# Fitting a minibinder to an archaeal four-helix bundle

The surface this binder covers is a long, mostly helical face of a four-helix bundle protein from an archaeon. Leucines, isoleucines and aromatic rings form oily patches at both ends, with serines, a threonine and charged side chains between and around them. A 73-residue minibinder lays two helices along it.

The target sequence: MVVMSLVNIERGILNFGVYKELFPLVINTYKFLEENKSSINDNFIFQETISNLINILSFLSKGYNKYHSNEKSLLYSYSRDCVSTTQSNLLILSEINKDLSKDKILFFYNQFEEKIKYFNGLIKKIEENKK

The starting binder: SRERDLLIRAFRAEMRRFRRFQRRLAPRYAALVRKGNKKAAREVVRRHIQVMPRMQARMQEQRKRLLELLDDD

Predicted structure:
């Protein structure tokens, strides 16, 4: 009984397409940053990047669970902003830490940019239904 | 409610300002790199870093206020 209840809860958001795609991307970006922590000299930008990575998933989860479309689209927009902030911080980290692989930074940047397209479609659909 | 909707509109407007700030860096940087002007490209990054702490603090406070507003449902 309890095991089936927990599985049902996790299956809800884990079946949300945008969340499913963003989860491994967030984890892999976090791992890249942790693997290169010794090469990163600016603790503020590093910590802000980690915070925004976590908040991508947090805002998606909160938006997924809201009933009102106005609130859903706003929370999804905050998640999208966390993606954009992560992209900006990755570019900054690459510029100020010359030992970081520019190819890996560009790979993660472009992966996040593809997810921006999914966010834009999701938010647009919600906003159109609000009309 | 109408007041709640107006607050959500205000949050959305402020979020658009933060998003513009974050998204303007890459195209400005890339354009300068394409022109071969690495000094100007680094300066764009430096200026962005100078503003970042204030913008991030404002966004974090706004996120906290938003979550407080929405968590009463």

Every structure and binding outcome here comes from computation rather than experiment. Each variant is compared with the template, the best design so far, which is initially the starting binder.

## The polar middle and the second helix

The model suggests that swapping glutamine 22 to serine and arginine 23 to alanine leaves affinity far lower. On the binder's first helix, Gln22 hydrogen-bonds to target Ser88, and Arg23 forms a salt bridge with target Glu113. The serine bonds to target Thr85 instead, while the alanine makes no lasting contact. Shorter side chains probably lack the reach needed here.

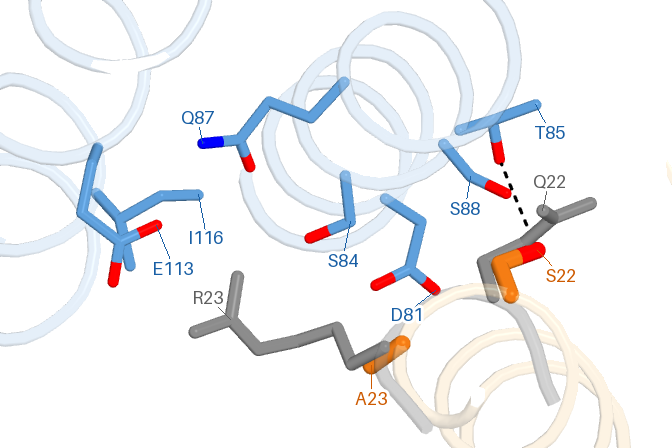
Glutamine 22 to serine and arginine 23 to alanine near target Thr85, Ser88 and Glu113, with old side chains gray, new ones orange and target residues blue. Each close-up shows one of several predicted models, with close polar atoms joined by dashes; the text follows the consensus of the predictions, so the two can differ.

With arginine 42 to methionine and methionine 59 to histidine, the binder is predicted to bind less readily. These second-helix positions keep their target partners, Glu95 and Tyr78 respectively, but binder Arg63 loses its salt bridge to target Asp81. The contacts do not single out either swap.

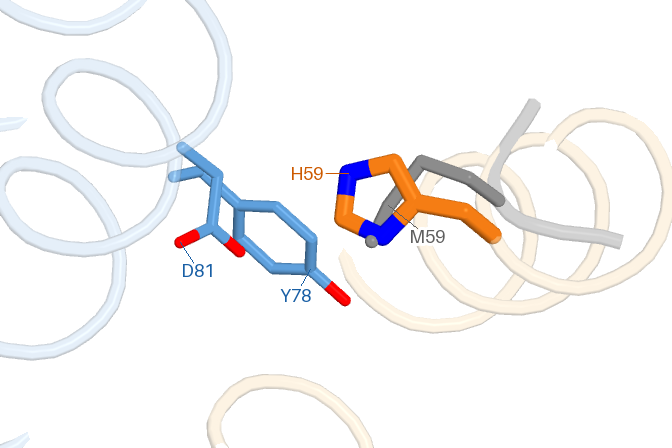
Methionine 59 to histidine, with target Tyr78 and Asp81.

Swapping proline 53 to alanine and leucine 70 to phenylalanine makes predicted binding much weaker. The alanine gives up the proline's contact with target Phe44. Near the helix's end, the phenylalanine keeps the leucine's target neighbors, Lys66, Glu71 and Leu75, and adds Leu74. Either the lost contact or the bulkier ring could be responsible.

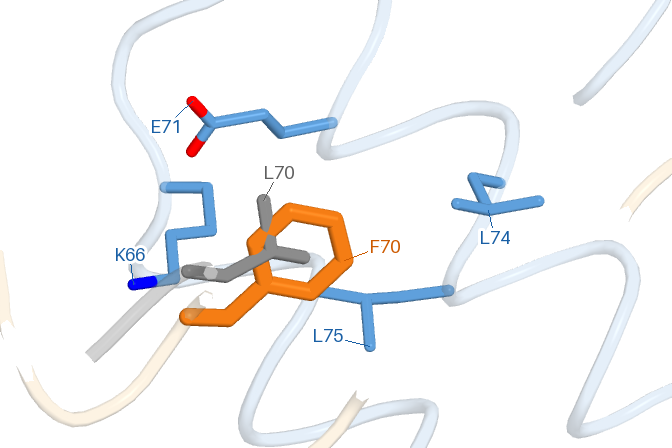
Leucine 70 to phenylalanine among target Lys66, Glu71, Leu74 and Leu75.

## Around target Leu74 and Tyr78

Changing isoleucine 8 to threonine and arginine 23 to leucine leaves modelled affinity far lower. Binder Thr8 still meets target Leu74, though with less oily surface to offer. Binder Leu23 only grazes target Ser84 and has no charge to pair with Glu113, a plausible part of the cost.

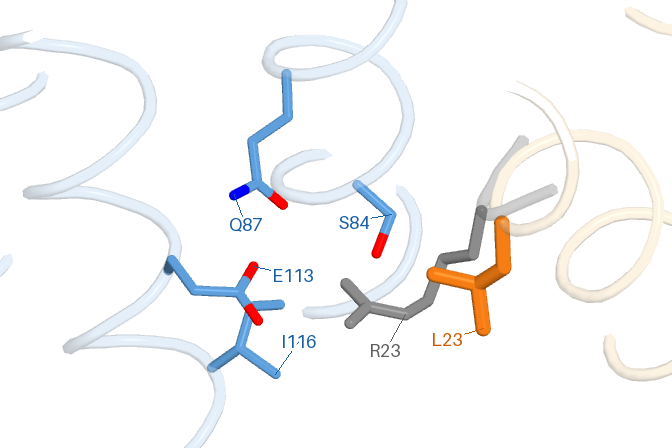
Arginine 23 to leucine, with target Ser84 and Glu113.

Given arginine 12 to threonine and methionine 15 to phenylalanine, the binder is expected to bind far less readily. Binder Arg12 hydrogen-bonds to the target's Ser73 and Asn70 backbone, lies against Leu74 and pairs with Glu127. Threonine merely brushes that leucine. Binder Phe15 keeps the methionine's contact with target Tyr78 but trades Ser77 for Leu74. The vanished polar network is a likely contributor.

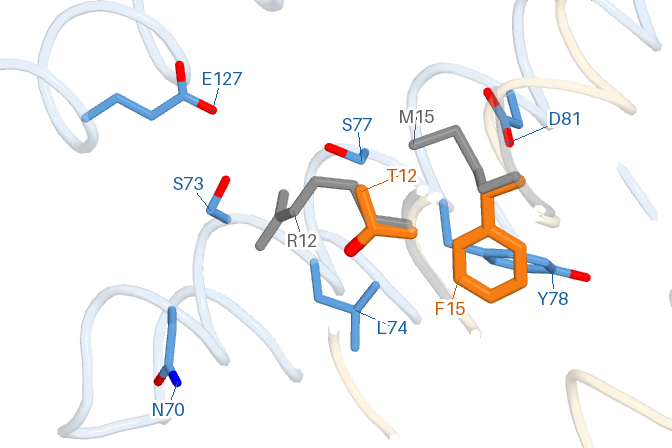
Arginine 12 to threonine and methionine 15 to phenylalanine near target Ser73, Leu74, Tyr78 and Glu127.

Leucine 70 to tyrosine, on its own, makes computed binding much weaker. The ring reaches target Leu74 but leaves Leu75, and the binder's Arg12 and Arg63 lose their bonds to target Ser73 and Asp81 respectively. Together with the phenylalanine variant, this suggests that the site suits a compact aliphatic side chain better than a ring.

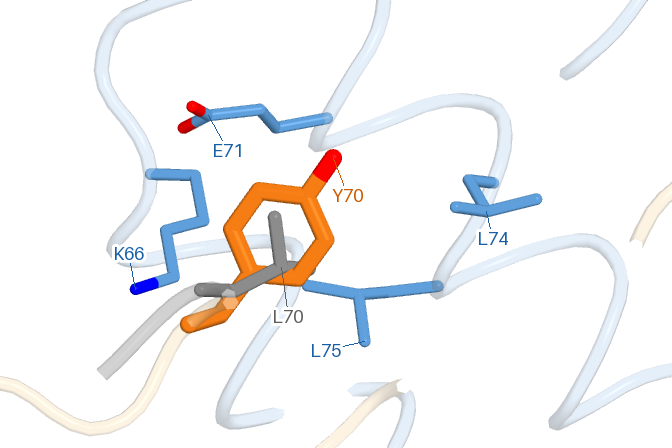
Leucine 70 to tyrosine, with target Lys66, Glu71, Leu74 and Leu75.

The model suggests that methionine 15 to tryptophan lowers affinity sharply. Where methionine rests against target Ser77 and Tyr78, tryptophan meets Arg80, Asp81 and Ile116 and hydrogen-bonds to Ser84. The whole binder shifts: its Arg4 loses a salt bridge to target Glu71, and its Arg12 leaves target Asn70 and Leu74. The indole seems too large for the original pose.

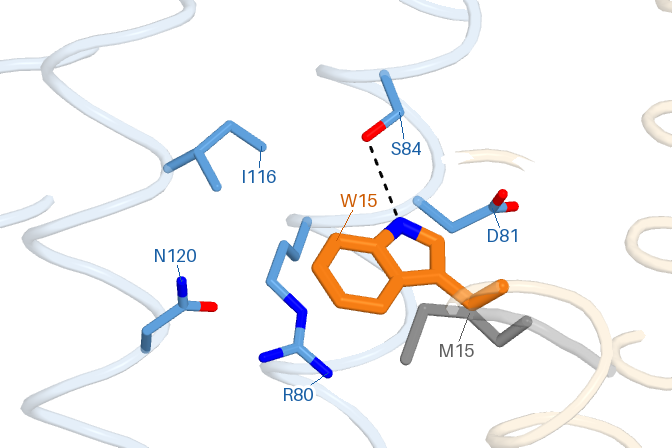
Methionine 15 to tryptophan near target Arg80, Asp81, Ser84 and Ile116, with the old binder laid onto the new pose.

## From target Glu95 across to Tyr78

With tyrosine 29 to leucine, the binder is predicted to bind far less readily. The tyrosine lies against target Leu91 and Glu95 and hydrogen-bonds to the glutamate. Leucine touches target Leu91 and Ile92 but cannot make that bond, and nearby binder contacts rearrange. This partly charged patch appears to favor a ring with a polar tip.

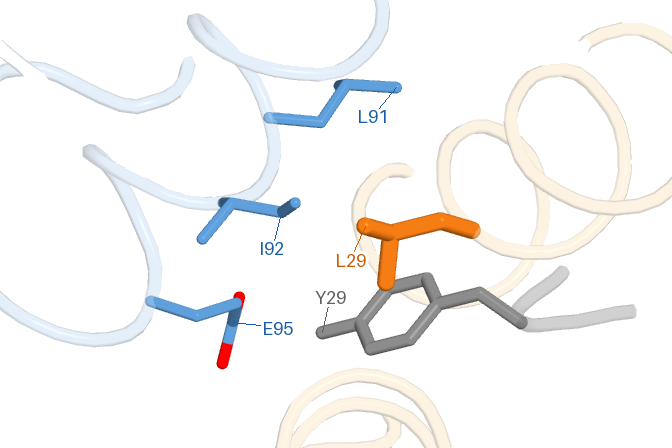
Tyrosine 29 to leucine beside target Leu91, Ile92 and Glu95.

Glutamine 62 to tryptophan makes predicted binding stronger, and this variant becomes the template. The glutamine's hydrogen bond to target Tyr78 disappears, and the tryptophan has no stable target partner. Binder Arg63 also loses its salt bridge. However, binder Phe11, Met15 and Arg19 gain contacts with target Tyr78, Leu74 and Asp81 respectively. The benefit may be indirect, through how the binder's helices settle.

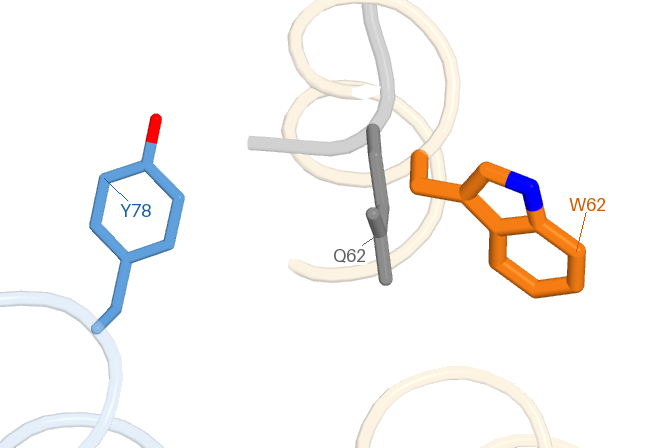
Glutamine 62 to tryptophan, with target Tyr78.

Swapping both arginine 12 and arginine 23 to lysine leaves modelled affinity lower. Binder Lys12 keeps the salt bridge to target Glu127 but drops the hydrogen bond to the Asn70 backbone. Binder Lys23 hardly reaches target Ser84 or Glu113. Charge alone seems insufficient, and arginine's longer reach and broad bonding head probably matter at one or both sites.

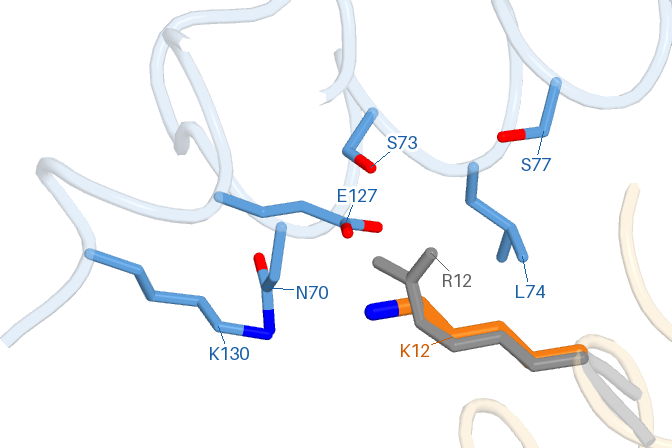
Arginine 12 to lysine near target Asn70, Leu74 and Glu127.

After phenylalanine 11 to alanine, the binder is expected to bind less readily. The ring covers target Leu74 and Tyr78, whereas alanine only skims Tyr78, and binder Arg19 loses a salt bridge to target Asp81. In this template, the oily cover appears useful.

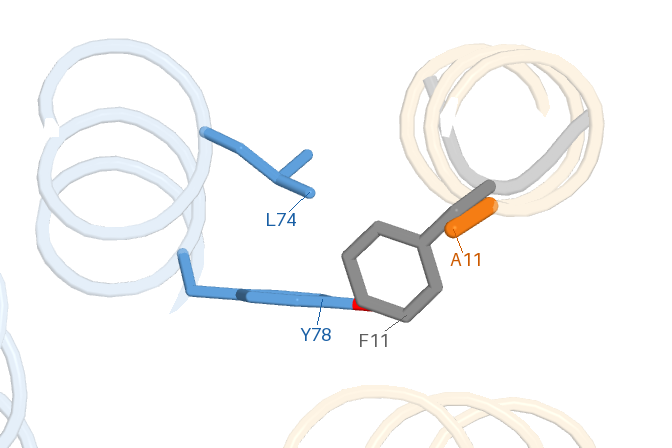
Phenylalanine 11 to alanine, with target Leu74 and Tyr78.

## The center of the face and its flanks

Glutamine 22 to aspartate together with histidine 48 to serine makes computed binding much weaker. Both original side chains hydrogen-bond to target Ser88, and neither replacement does. The aspartate bonds to target Thr85, while the serine just grazes target Ile92. Leaving Ser88 unpartnered may be costly, as may placing a negative charge in the interface.

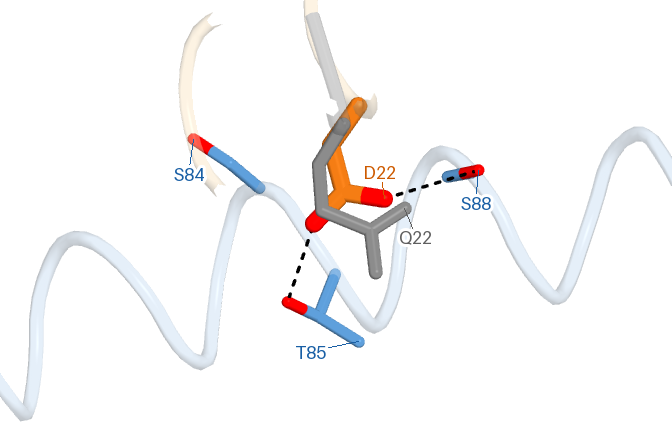
Glutamine 22 to aspartate among target Ser84, Thr85 and Ser88.

The model suggests that phenylalanine 11 to leucine with arginine 63 to tyrosine lowers affinity. Binder Leu11 keeps target Leu74 but misses Tyr78, and binder Tyr63 keeps target Tyr78 but misses Phe59. Binder Leu67 also leaves target Phe59 and Lys62. Thinner coverage of the target's rings could explain the drop.

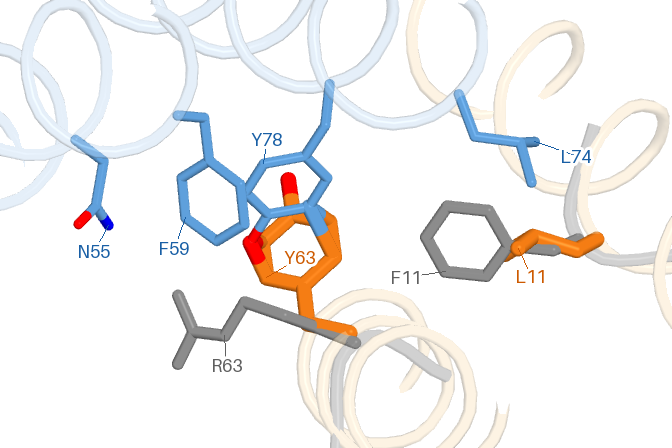
Arginine 63 to tyrosine and phenylalanine 11 to leucine near target Phe59, Leu74 and Tyr78.

With valine 33 to arginine, the binder is predicted to bind about as before, so the template stays. The valine has no regular target contact, while the arginine forms a salt bridge with target Glu95. Such pairs at an interface's edge often gain little, because water already satisfies both charges.

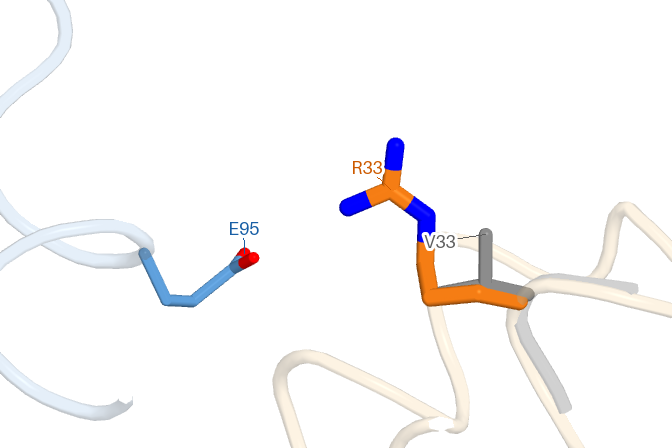
Valine 33 to arginine beside target Glu95.

Alanine 26 to tryptophan plus leucine 66 to tryptophan makes predicted binding weaker. Position 26 extends its contact from target Tyr109 to Leu91 and Leu106, and position 66 adds target Leu75 to Leu74. Binder Met52, meanwhile, leaves target Phe44. The extra bulk may disturb the overall fit, though the local contacts do not show this.

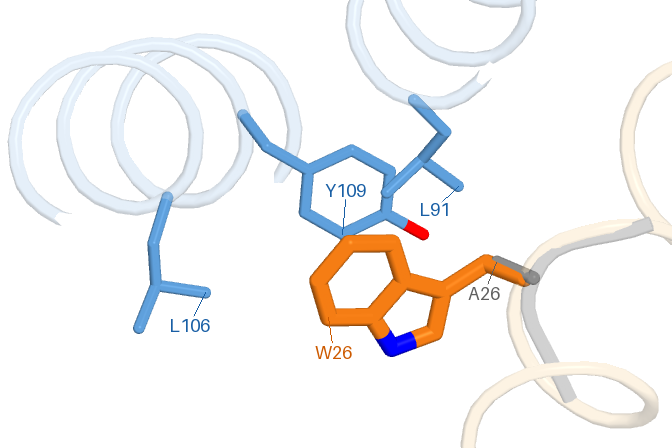
Alanine 26 to tryptophan near target Leu91, Leu106 and Tyr109.

## Along the first helix and across to target Phe44

Changing arginine 12 to phenylalanine and leucine 25 to arginine leaves modelled affinity far lower, and the binder cannot be placed reliably. The new contacts are therefore unknown. Chemically, the swaps remove the partner of target Glu127 and put a charge where leucine meets the target's oily Leu91 and Ile92, and either could hurt.

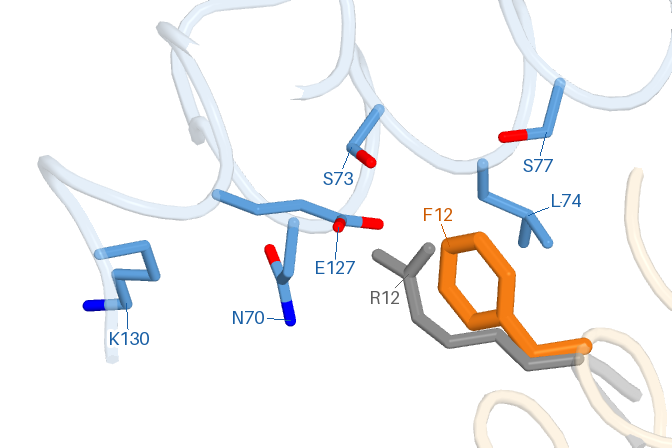
Arginine 12 to phenylalanine in an uncertain pose, with target Asn70, Leu74 and Glu127.

With phenylalanine 11 to alanine and methionine 15 to glutamine, the binder is expected to bind more readily, and both swaps join the template. The alanine only brushes target Leu74 and Tyr78. The glutamine keeps the methionine's contacts with target Leu74, Ser77 and Tyr78 and adds a hydrogen bond to Asp81. Binder Gln22 gains bonds to target Thr85 and Ser88, although binder His48 loses its own. Since the alanine alone was unfavorable, the glutamine appears to drive the gain, perhaps using the room the ring leaves.

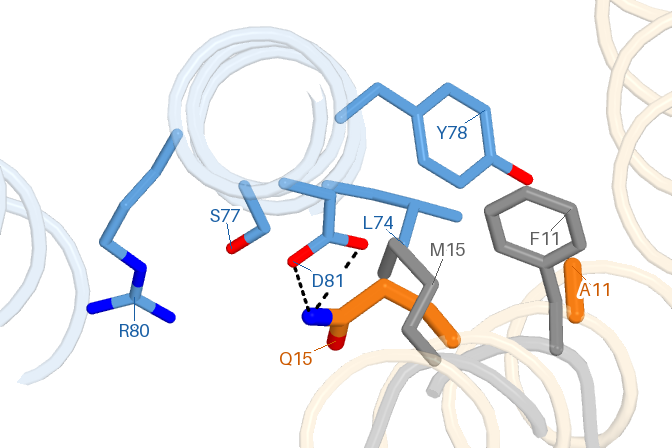
Methionine 15 to glutamine and phenylalanine 11 to alanine near target Leu74, Ser77, Tyr78 and Asp81.

Alanine 30 to phenylalanine with methionine 52 to phenylalanine makes computed binding about the same, and neither is kept. Binder Phe30 reaches target Leu91, Leu106 and Tyr109, which the alanine does not. Binder Phe52 adds target Glu48 and Thr85 to Phe44 and Ile45. Binder Gln22 loses a hydrogen bond to target Ser88, possibly offsetting the added surface.

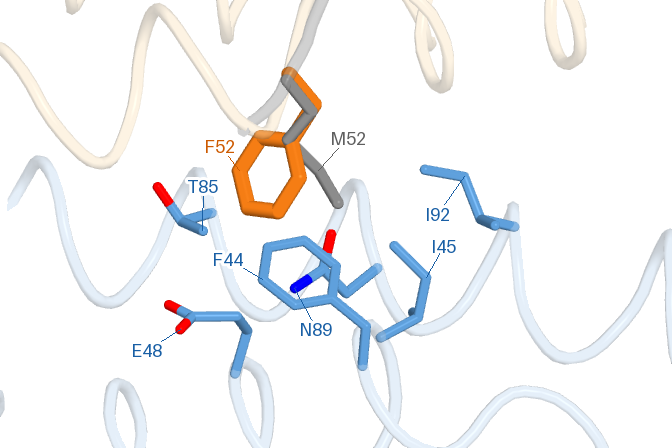
Methionine 52 to phenylalanine among target Phe44, Ile45, Glu48 and Thr85.

## What this surface asks of a binder

The best design carries glutamine 62 to tryptophan, phenylalanine 11 to alanine and methionine 15 to glutamine. It is predicted to bind far better than the starting binder, with a confidently modelled interface.

Its sequence: SRERDLLIRAARAEQRRFRRFQRRLAPRYAALVRKGNKKAAREVVRRHIQVMPRMQARMQEWRKRLLELLDDD

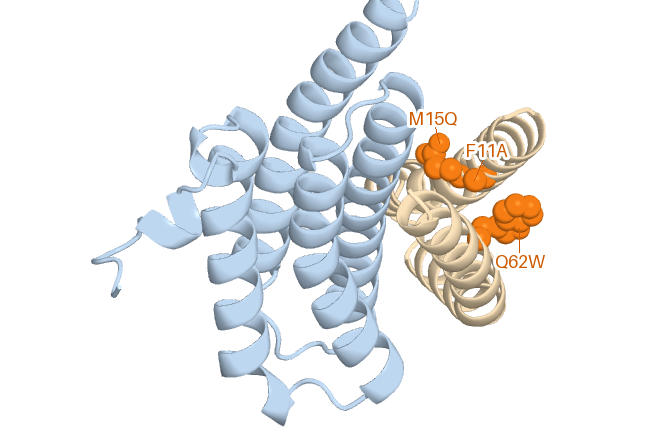
The final complex, with the target pale blue, the binder pale orange and side chains that differ from the start as orange spheres.

The predictions favor long polar side chains on the binder's first helix: Arg12 for target Ser73 and Glu127, Gln15 for target Asp81, Gln22 for target Thr85 and Ser88, and Arg23 for target Glu113. Binder Tyr29 supplies a ring and hydroxyl for target Glu95. Much of this evidence comes from paired swaps, so individual contributions remain uncertain.

Around these, the favored design covers oily patches with modest side chains: binder Leu25, Val45 and Ile49 at target Ile92, Met52 and Pro53 at target Phe44, and Leu66 and Leu70 around target Leu74 and Leu75. Tryptophan is favored at binder position 62, apparently indirectly. Position 11 prefers phenylalanine alongside Met15, but accepts alanine alongside Gln15.

The predictions argue against shortening the side chains at binder positions 12, 22 and 23, removing the tyrosine at 29, or putting aromatic rings at 15 and 70. Extra bulk or an added salt bridge at the rim brings no predicted gain in these variants.